# Reading a minibinder interface on a cytidyltransferase-like protein

The target is a cytidyltransferase-like domain-containing protein from Clostridia: MSKPYKLGILVGRFQTLHKGHEDMINSAAELCERVAIFVGSSQESGTSTNPFSYETRKEMLYCVFGDKISVFPLPDIGVGNTPSWGEYVIQKVVDACGRKPDLFVSGKEERRATWLSGVSGENVAELYIPKKIDISASKLRGYMIDGERKKWESYSSERLFDMYDDLRKQLLASKDNNETKSI

The starting binder has 67 residues: MAKYIFKFSGLDLYFSDLTKEEAVELARVAGFLALQGKKVKPPDPEKESEEERTEKLRQLIKDYKSQ

In silico complex, binder last:
């Protein structure tokens, strides 16, 4: 059966991938012929706010979704959540996918209101899916650092479970590097 | 209160009582209607309660799927 939207996009850091992200991506896949994920702050890794590299985040996404999605980097350009950022994101979508998006799916209405305001509502449908439970990437990274694997598993796809030890190792290495940078 | 929001072609729809599945189906129906050159008629918040508006959106989904 055909789907009414040709290209759906999501934008997020995915500094781990949790069931809240999965809900949004699965909804996009039900509605769109193509789904493209744009990984924010893709240029940064090994920091407290962006511990995982773009390549690790891409691996998590492909591990869960396979060929149902395409994954692209979205580097920061220093303009914050402004209309200039929205123009930049749309241009990156055109460059990567060959067309403007038809559907934007997000869980963060405030981000949408600040940077999509100049381009939304005319040619791009928007679906905002609020989180119904308290899930955050920061909370899940904390569980992994503390060795609370079962708590992390409760918010994560079982397809990621084999990655746990590697992800945890990367988080611990990133934490150690940040603690020793002042030397 | 967390709400689903769907925006398309100047139409803003806000939902609090739909399930995720219903919100996705509404977005699907609206997308297909747009491909046919048709638009979703929004419920009137001054004439209808939130429950009545929600049920009208559910009925729209059912009517479209029955064709």
């Amino acid at each position: 059966m055909s789907k009414p939207y040709k290209l759906g996009i999501l934008v997020g850091r995915f500094q781990t991938l949790h069931k809240g992200h999965e809900d949004m991506i699965n909804s996009a896949a039900e509605l769109c012929e193509r789904v493209a994920i744009f990984v924010g702050s893709s240029q940064e890794s090994g920091t407290s706010t962006n511990p995982f590299s773009y390549e690790t985040r891409k691996e998590m996404l492909y591990c869960v979704f396979g060929d149902k999605i395409s994954v692209f980097p979205l580097p920061d350009i220093g303009v914050g959540n402004t209309p200039s950022w929205g123009e930049y994101v749309i241009q990156k979508v055109v460059d990567a996918c060959g067309r403007k998006p038809d559907l934007f799916v997000s869980g963060k209405e405030e981000r949408r209101a600040t940077w999509l305001s100049g381009v939304s509502g005319e040619n791009v449908a928007e679906l905002y899916i609020p989180k119904k439970i308290d899930i955050s990437a920061s909370k899940l990274r904390g569980y992994m650092i503390d060795g609370e694997r079962k708590k992390w598993e409760s918010y994560s796809s079982e397809r990621l479970f084999d990655m746990y030890d590697d992800l945890r190792k990367q988080l611990l290495a990133s934490k150690d590097n940040n603690e020793t940078k002042s030397i | 209160m967390a709400k689903y929001i769907f925006k398309f072609s100047g139409l803003d729809l806000y939902f609090s009582d739909l399930t995720k599945e219903e919100a996705v189906e509404l977005a699907r129906v609206a997308g297909f209607l747009a491909l046919q050159g048709k638009k979703v008629k929004p419920p009137d918040p001054e004439k209808e309660s939130e429950e009545e508006r929600t049920e009208k959106l559910r009925q729209l989904i059912k009517d479209y799927k029955s064709q």

The site has two parts. The binder's first strand pairs with the target strand running from Ala125 to Ile129. Its first helix lies against target Glu30 and Leu31 and the target's N-terminal loop, around Pro4 and Tyr5.

All structures and outcomes here are computed, and none has been checked by experiment. Each round makes substitutions in the template, the best binder so far.

## The first strand and its surroundings

Round 1. What does Y4L+I5R+K20N do?

Prediction: It outperforms the start in silico and becomes the template. The strand pairing slips by two residues: binder Lys3 replaces Ile5 as the backbone partner of target Tyr128, and binder Arg5 replaces Lys7 opposite target Glu126. Binder Leu4 meets target Leu127, whereas the tyrosine lay against target Ile129, Pro130 and Lys132. Position 20 gives up a salt bridge to target Asp23 and takes over that vacated patch. No single substitution can be credited.

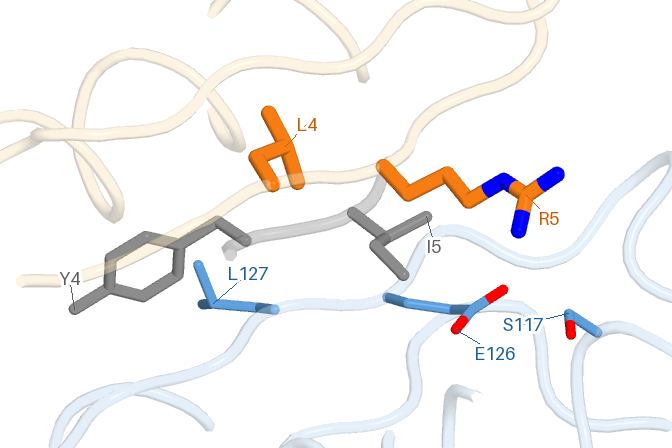
I5R and Y4L near target Ser117, Glu126 and Leu127, with the old binder overlaid on the new pose, old side chains gray, new ones orange and target residues blue. Throughout, dashed lines are the polar contacts of just the one model drawn; only those that persist from model to model count as bonds in the text.

Round 2. How does A2V fare at the start of the strand?

Prediction: Binding is expected to weaken sharply. Binder Ala2 only grazes target Tyr128 to Pro130. Valine settles against target Ile129, while binder Asn20 loses its hold there and binder Glu21 loses a salt bridge to target Lys132. Extra bulk may disturb the neighboring fit.

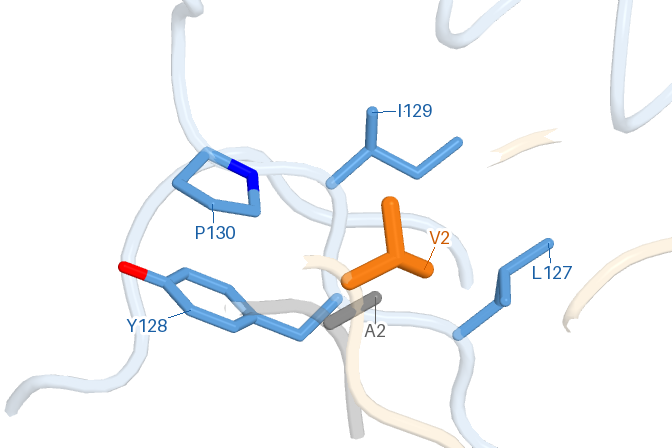
A2V beside target Leu127, Tyr128, Ile129 and Pro130.

Round 3. What follows from K3Y+K39V?

Prediction: The pair is predicted to strengthen binding and is carried forward. Binder Lys3 formed a salt bridge with target Glu109. Tyrosine instead lies against target Arg112 and Glu126 and hydrogen-bonds to both, keeping the backbone bond to target Tyr128. A ring with a polar tip plausibly suits these long, charged side chains. Binder loop position 39 has no lasting target contact either way, but its contribution cannot be separated.

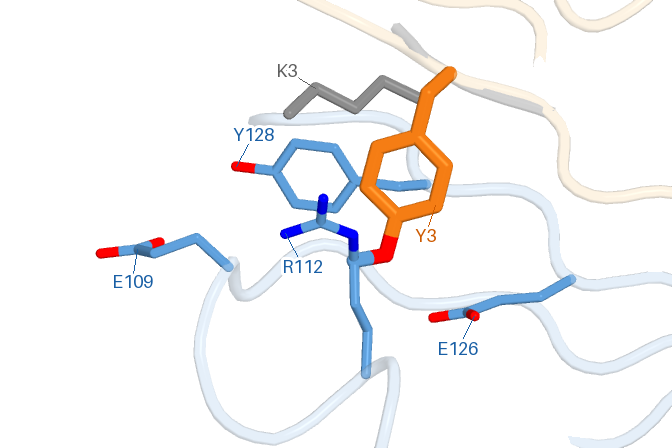
K3Y among target Glu109, Arg112, Glu126 and Tyr128.

Round 4. What if Y3R+L4Y moves the aromatic ring along by one position?

Prediction: This underperforms the template in silico. Binder Arg3 restores the salt bridge to target Glu109 but leaves target Arg112 and Glu126. Binder Tyr4 engages more than leucine did, touching target Ala125 and Leu127 and hydrogen-bonding to target Tyr5. Farther along, binder Lys7 loses its backbone bond to target Val124. The gains apparently do not cover the losses.

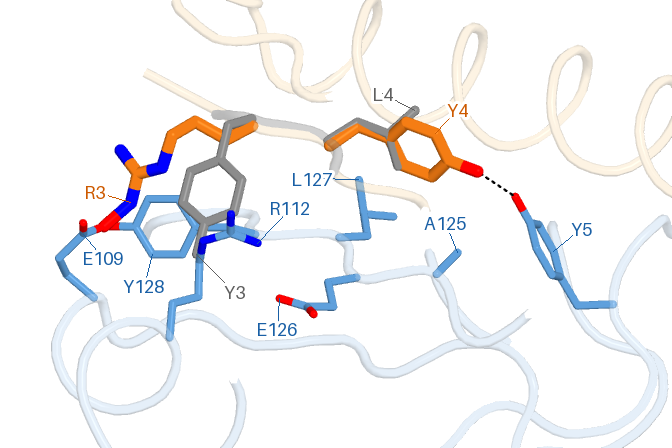
Y3R and L4Y with target Tyr5, Glu109, Arg112 and Ala125 to Tyr128.

## The helix face

Round 5. How does R28N affect the helix interface?

Prediction: Modelled binding weakens. Binder Arg28 forms a salt bridge with target Glu30 and a hydrogen bond to its backbone. Asparagine keeps only the contact with target Leu31, probably because it lacks both reach and charge.

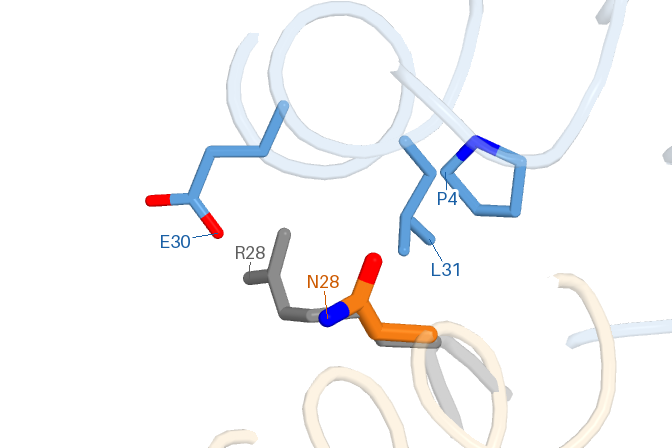
R28N near target Pro4, Glu30 and Leu31.

Round 6. What happens when V24L+A27V enlarges two helix side chains?

Prediction: The variant falls far behind in silico. Binder position 24 moves from target Leu31 to target Ser27, and binder Val27 adds packing against target Tyr5 and Leu31. The binder shifts, and its Tyr3 loses the backbone bond to target Tyr128. A bulkier helix face may be hard to reconcile with the strand pairing.

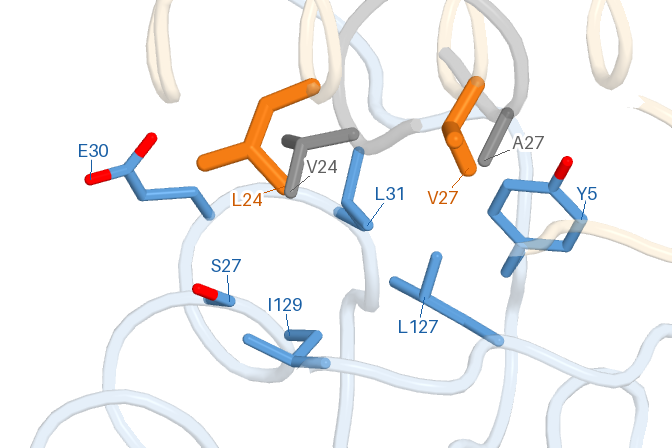
V24L and A27V with target Tyr5, Ser27, Leu31 and Leu127.

## The strands, connecting loop and nearby helix

Round 7. What is the effect of K7D+Y14Q?

Prediction: It is predicted to weaken binding. Binder Asp7 keeps the backbone bond to target Val124, but loses lysine's packing there and the backbone bond to target Asn123. On the binder's second strand, Gln14 drops the tyrosine's hydrogen bond to target Arg112. Either change could be responsible.

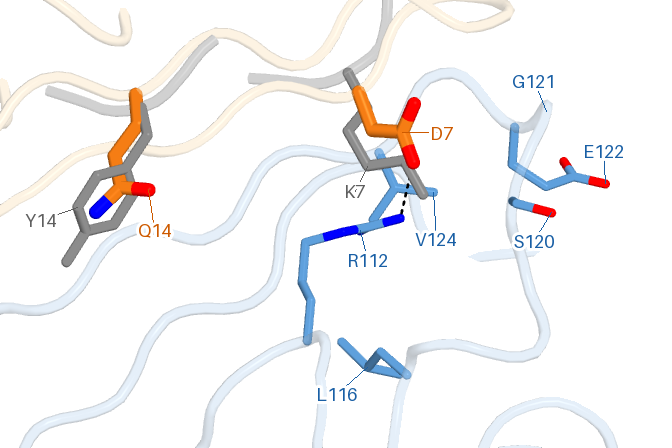
K7D and Y14Q near target Arg112, Leu116, Glu122 and Val124.

Round 8. How does F6M compare with the template?

Prediction: It underperforms in silico. Binder Phe6 rests against target Tyr5, whereas methionine contacts target Ala125. Binder Phe8 also loses touch with target Tyr5. The rigid ring may fill this space better than a flexible chain.

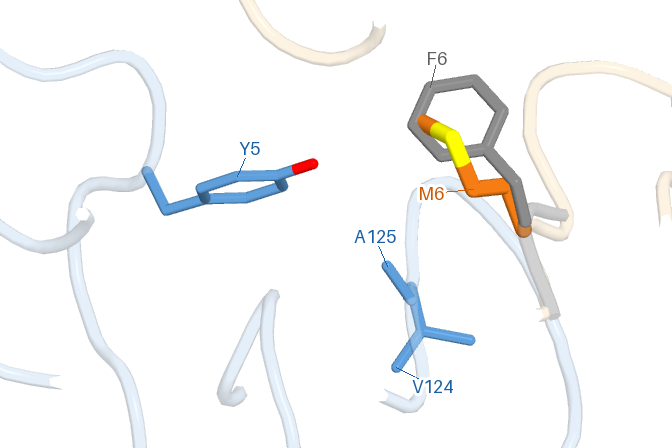
F6M beside target Tyr5, Val124 and Ala125.

Round 9. What comes of A2P+A23D+L35Y?

Prediction: It does far worse in silico. In the template, binder Ala2 and Ala23 hardly reach the target, and binder Leu35 covers target Pro4. The variant cannot be placed reliably, so contacts offer no explanation. Proline in a strand and a charge near target Leu127 are both possible liabilities.

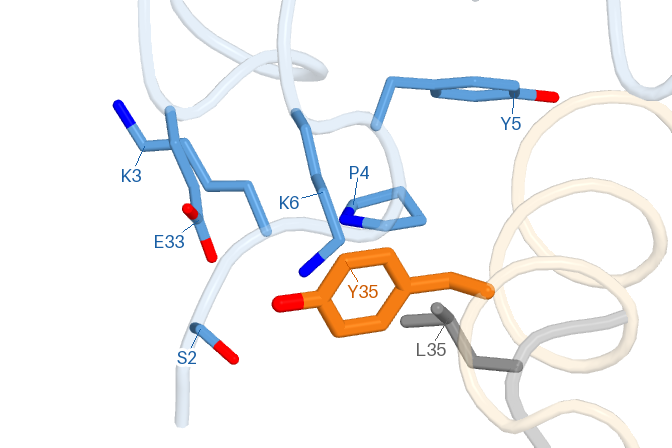
L35Y near target Ser2 to Lys6 and Glu33, with the variant overlaid on the earlier pose.

Round 10. What about A2L alone?

Prediction: Computed binding is much weaker. Leucine rests on target Pro130, which alanine only brushed, but binder Lys7 loses its backbone bonds to target Asn123 and Val124. Together with A2V, this suggests that a larger residue here costs contacts elsewhere.

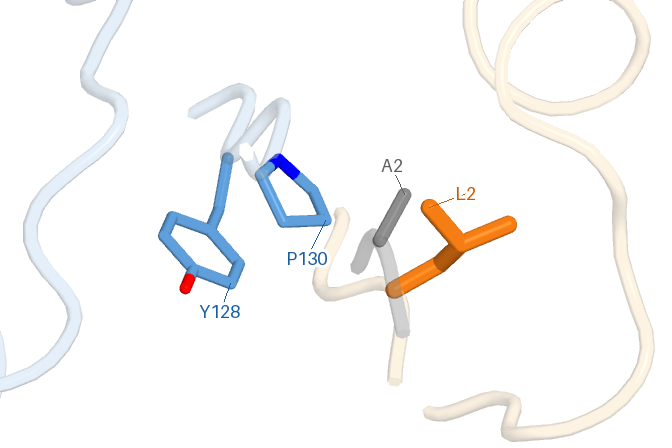
A2L next to target Tyr128 and Pro130.

Round 11. Where does S9Q+A23Y leave the design?

Prediction: It underperforms by a wide margin in silico. Binder Ser9 and Ala23 lightly touch target Asn123 and Leu127, respectively, and neither replacement finds a stable partner. Binder Tyr3 lets go of target Glu126, and binder Lys7 loses its backbone bond to target Asn123. The harm seems indirect, and the contacts do not explain its size.

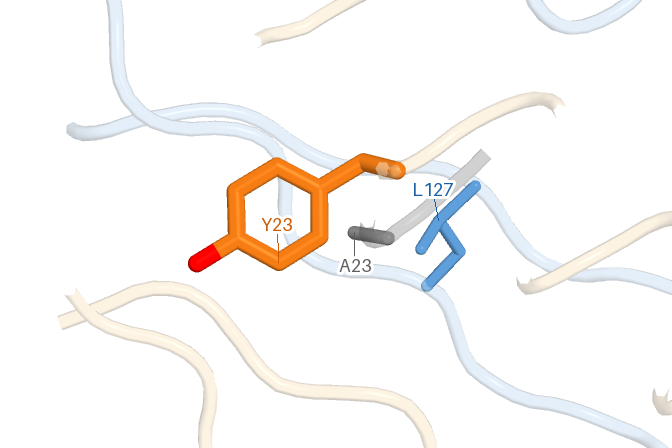
A23Y beside target Leu127.

Round 12. What does F8K do in the loop?

Prediction: It is predicted to strengthen binding and joins the template. Binder Phe8 lay against target Tyr5 and Asn123 to Ala125. Lysine retains only target Asn123 from that patch, but adds a backbone-to-backbone bond with target Glu122. Binder Lys7 trades its bond to target Asn123 for one to the backbone of target Leu116. No salt bridge appears at position 8, so the benefit may come from how the loop settles.

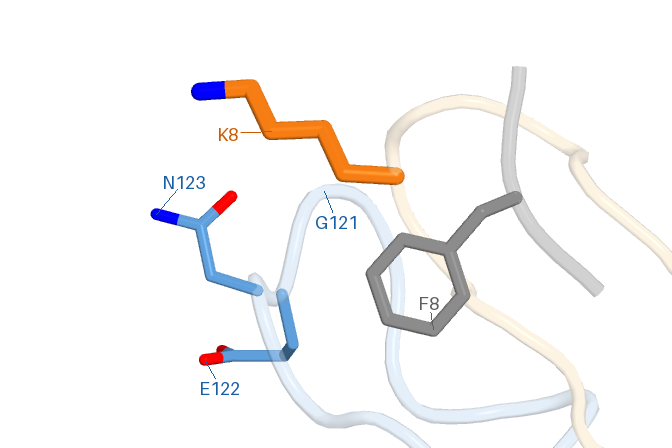
F8K near target Gly121, Glu122 and Asn123, with the old binder overlaid on the new pose.

## Across the helix and sheet

Round 13. How does the interface respond to L35K?

Prediction: Expected binding weakens. Like leucine, binder Lys35 touches target Pro4, and it adds a salt bridge to target Glu33 and a hydrogen bond to the backbone of target Lys3. However, binder Leu4 leaves target Leu127, and the loop's bonds to target Leu116 and Glu122 disappear. New polar contacts, which compete with water, may not repay those losses.

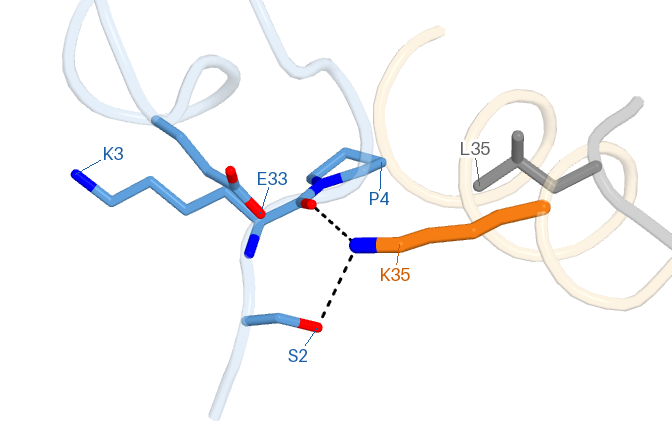
L35K with target Ser2, Lys3, Pro4 and Glu33.

Round 14. What results from L4K+F15W+A30G?

Prediction: The combination is predicted to weaken binding greatly. Binder position 4 moves from target Leu127 to target Tyr128. Binder Trp15 reaches target Arg112 and Tyr128, whereas phenylalanine skimmed target Leu127. Binder Gly30, like alanine, scarcely meets target Tyr5. In the shifted complex, binder Tyr3 loses target Arg112. Tryptophan may compete for that residue, and glycine may loosen the helix.

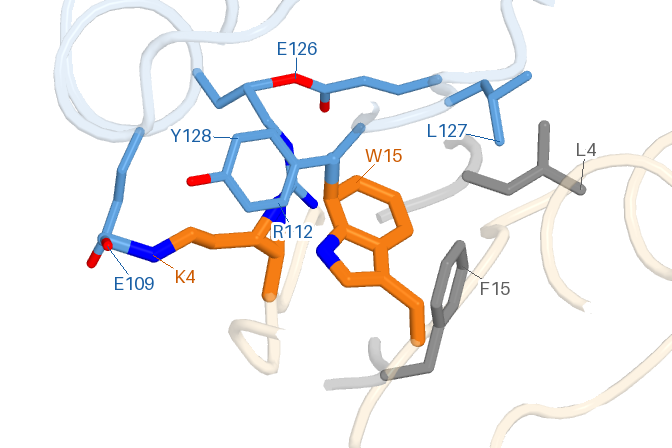
L4K and F15W near target Arg112, Leu127 and Tyr128, with the old binder overlaid on the new pose.

Round 15. How does L4K+R28L perform?

Prediction: It trails far behind the template in silico. Binder Lys4 gives up target Leu127, while binder Leu28 keeps target Pro4 and Leu31 but loses the polar bonds to target Glu30. The strand slips back to its starting register, with binder Arg5 opposite target Tyr128. A hydrophobic residue at position 4 may help set the register, though L4K is never tested alone.

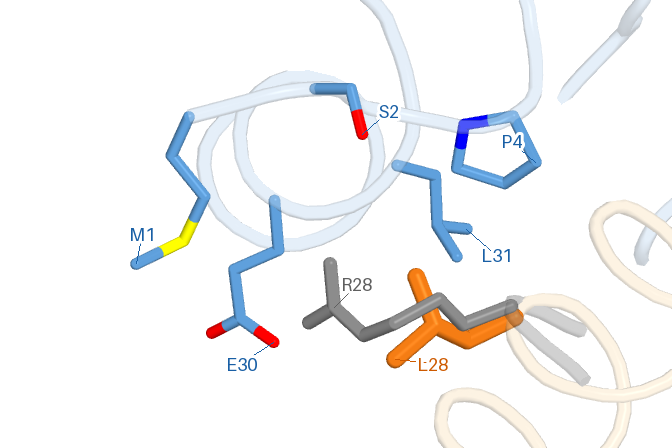
R28L among target Met1, Ser2, Pro4, Glu30 and Leu31.

Round 16. What changes with K8Q+N20S+F32Y?

Prediction: Binding is modelled as weaker. Binder Gln8 loses the backbone bond to target Glu122, and the shorter binder Ser20 no longer rests on target Lys132. Binder Tyr32 stays on target Pro4, exchanging packing on target Ser2 and Lys3 for contact with target Met1 and a hydrogen bond to the backbone of target Ser2. Any of the three could contribute.

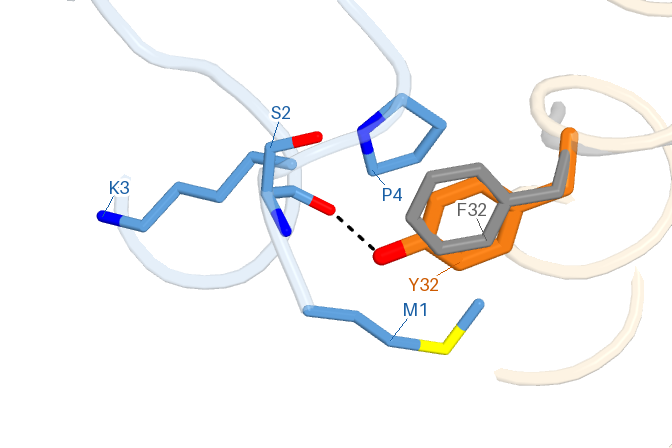
F32Y against target Met1 to Pro4.

Round 17. What does K7R+F32V+L35Y bring?

Prediction: A large drop in binding is predicted. Binder Arg7 bonds to the backbone of target Val119 in place of target Leu116 and Val124. Binder Val32 keeps only target Pro4, and binder Tyr35 loses leucine's contact with that proline. Disturbing both the loop and the helix may account for the drop.

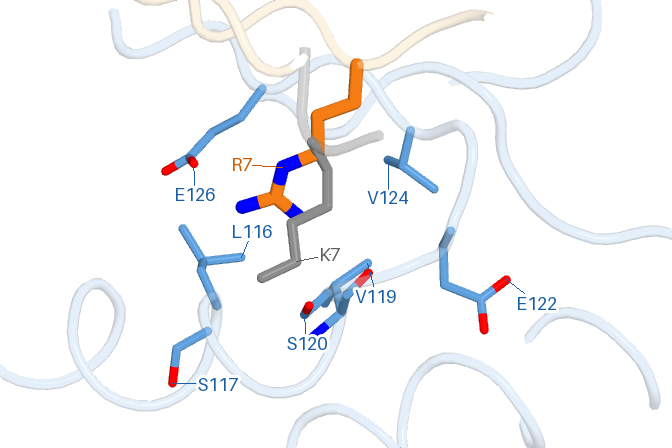
K7R near target Leu116, Val119, Glu122 and Val124.

Round 18. How does F15I fare on the second strand?

Prediction: It underperforms heavily in silico. Binder Phe15 only skims target Leu127, and isoleucine makes no persistent contact, yet binder Lys7 loses its bonds to target Leu116 and Val124. The ring may support the binder's own fold, which the interface contacts cannot confirm.

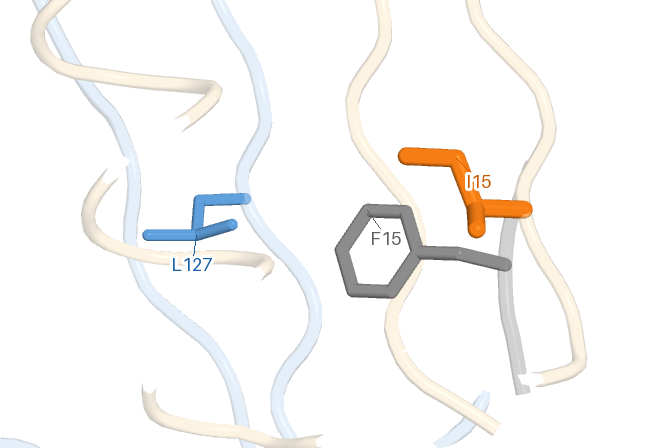
F15I beside target Leu127.

## The whole interface

The best design comes from round 12, carries K3Y+Y4L+I5R+F8K+K20N+K39V and far outperforms the start in silico, with a confidently modelled interface.

Its sequence is: MAYLRFKKSGLDLYFSDLTNEEAVELARVAGFLALQGKVVKPPDPEKESEEERTEKLRQLIKDYKSQ

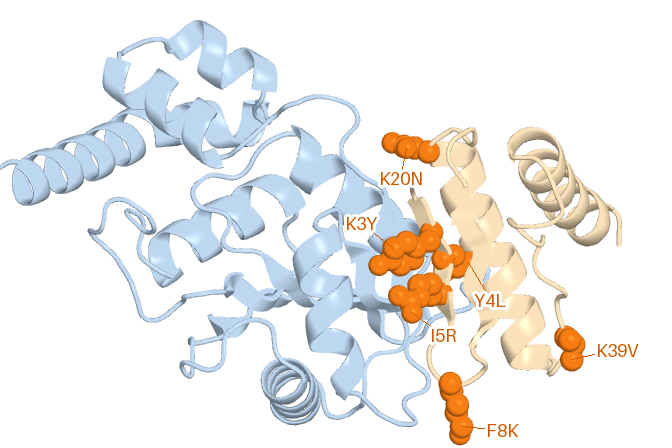
The final complex, with the target pale blue, the binder pale orange and side chains that differ from the start as orange spheres.

The predictions favor a binder that extends the target's sheet, with binder positions 3, 5, 7 and 8 making backbone bonds to target Tyr128, Glu126, Val124 and Glu122, respectively. The favored side chains are tyrosine at 3 against target Arg112, leucine at 4 against target Leu127, phenylalanine at 6 and lysines at 7 and 8. The evidence for positions 3, 4 and 7 comes only from combined substitutions.

On the helix, they favor compact residues at 24 and 27 against target Leu31, a long positive side chain at 28 for target Glu30, and phenylalanine at 32 and leucine at 35 over target Pro4. Binder Asn20 sits against target Lys132.

They disfavor enlarging binder Ala2 or replacing binder Phe15, although both hardly touch the target. Combinations that enlarge binder Ala23 or put lysine at position 4 also do poorly in silico. Judge each new contact by what happens to the strand and loop pairing as well.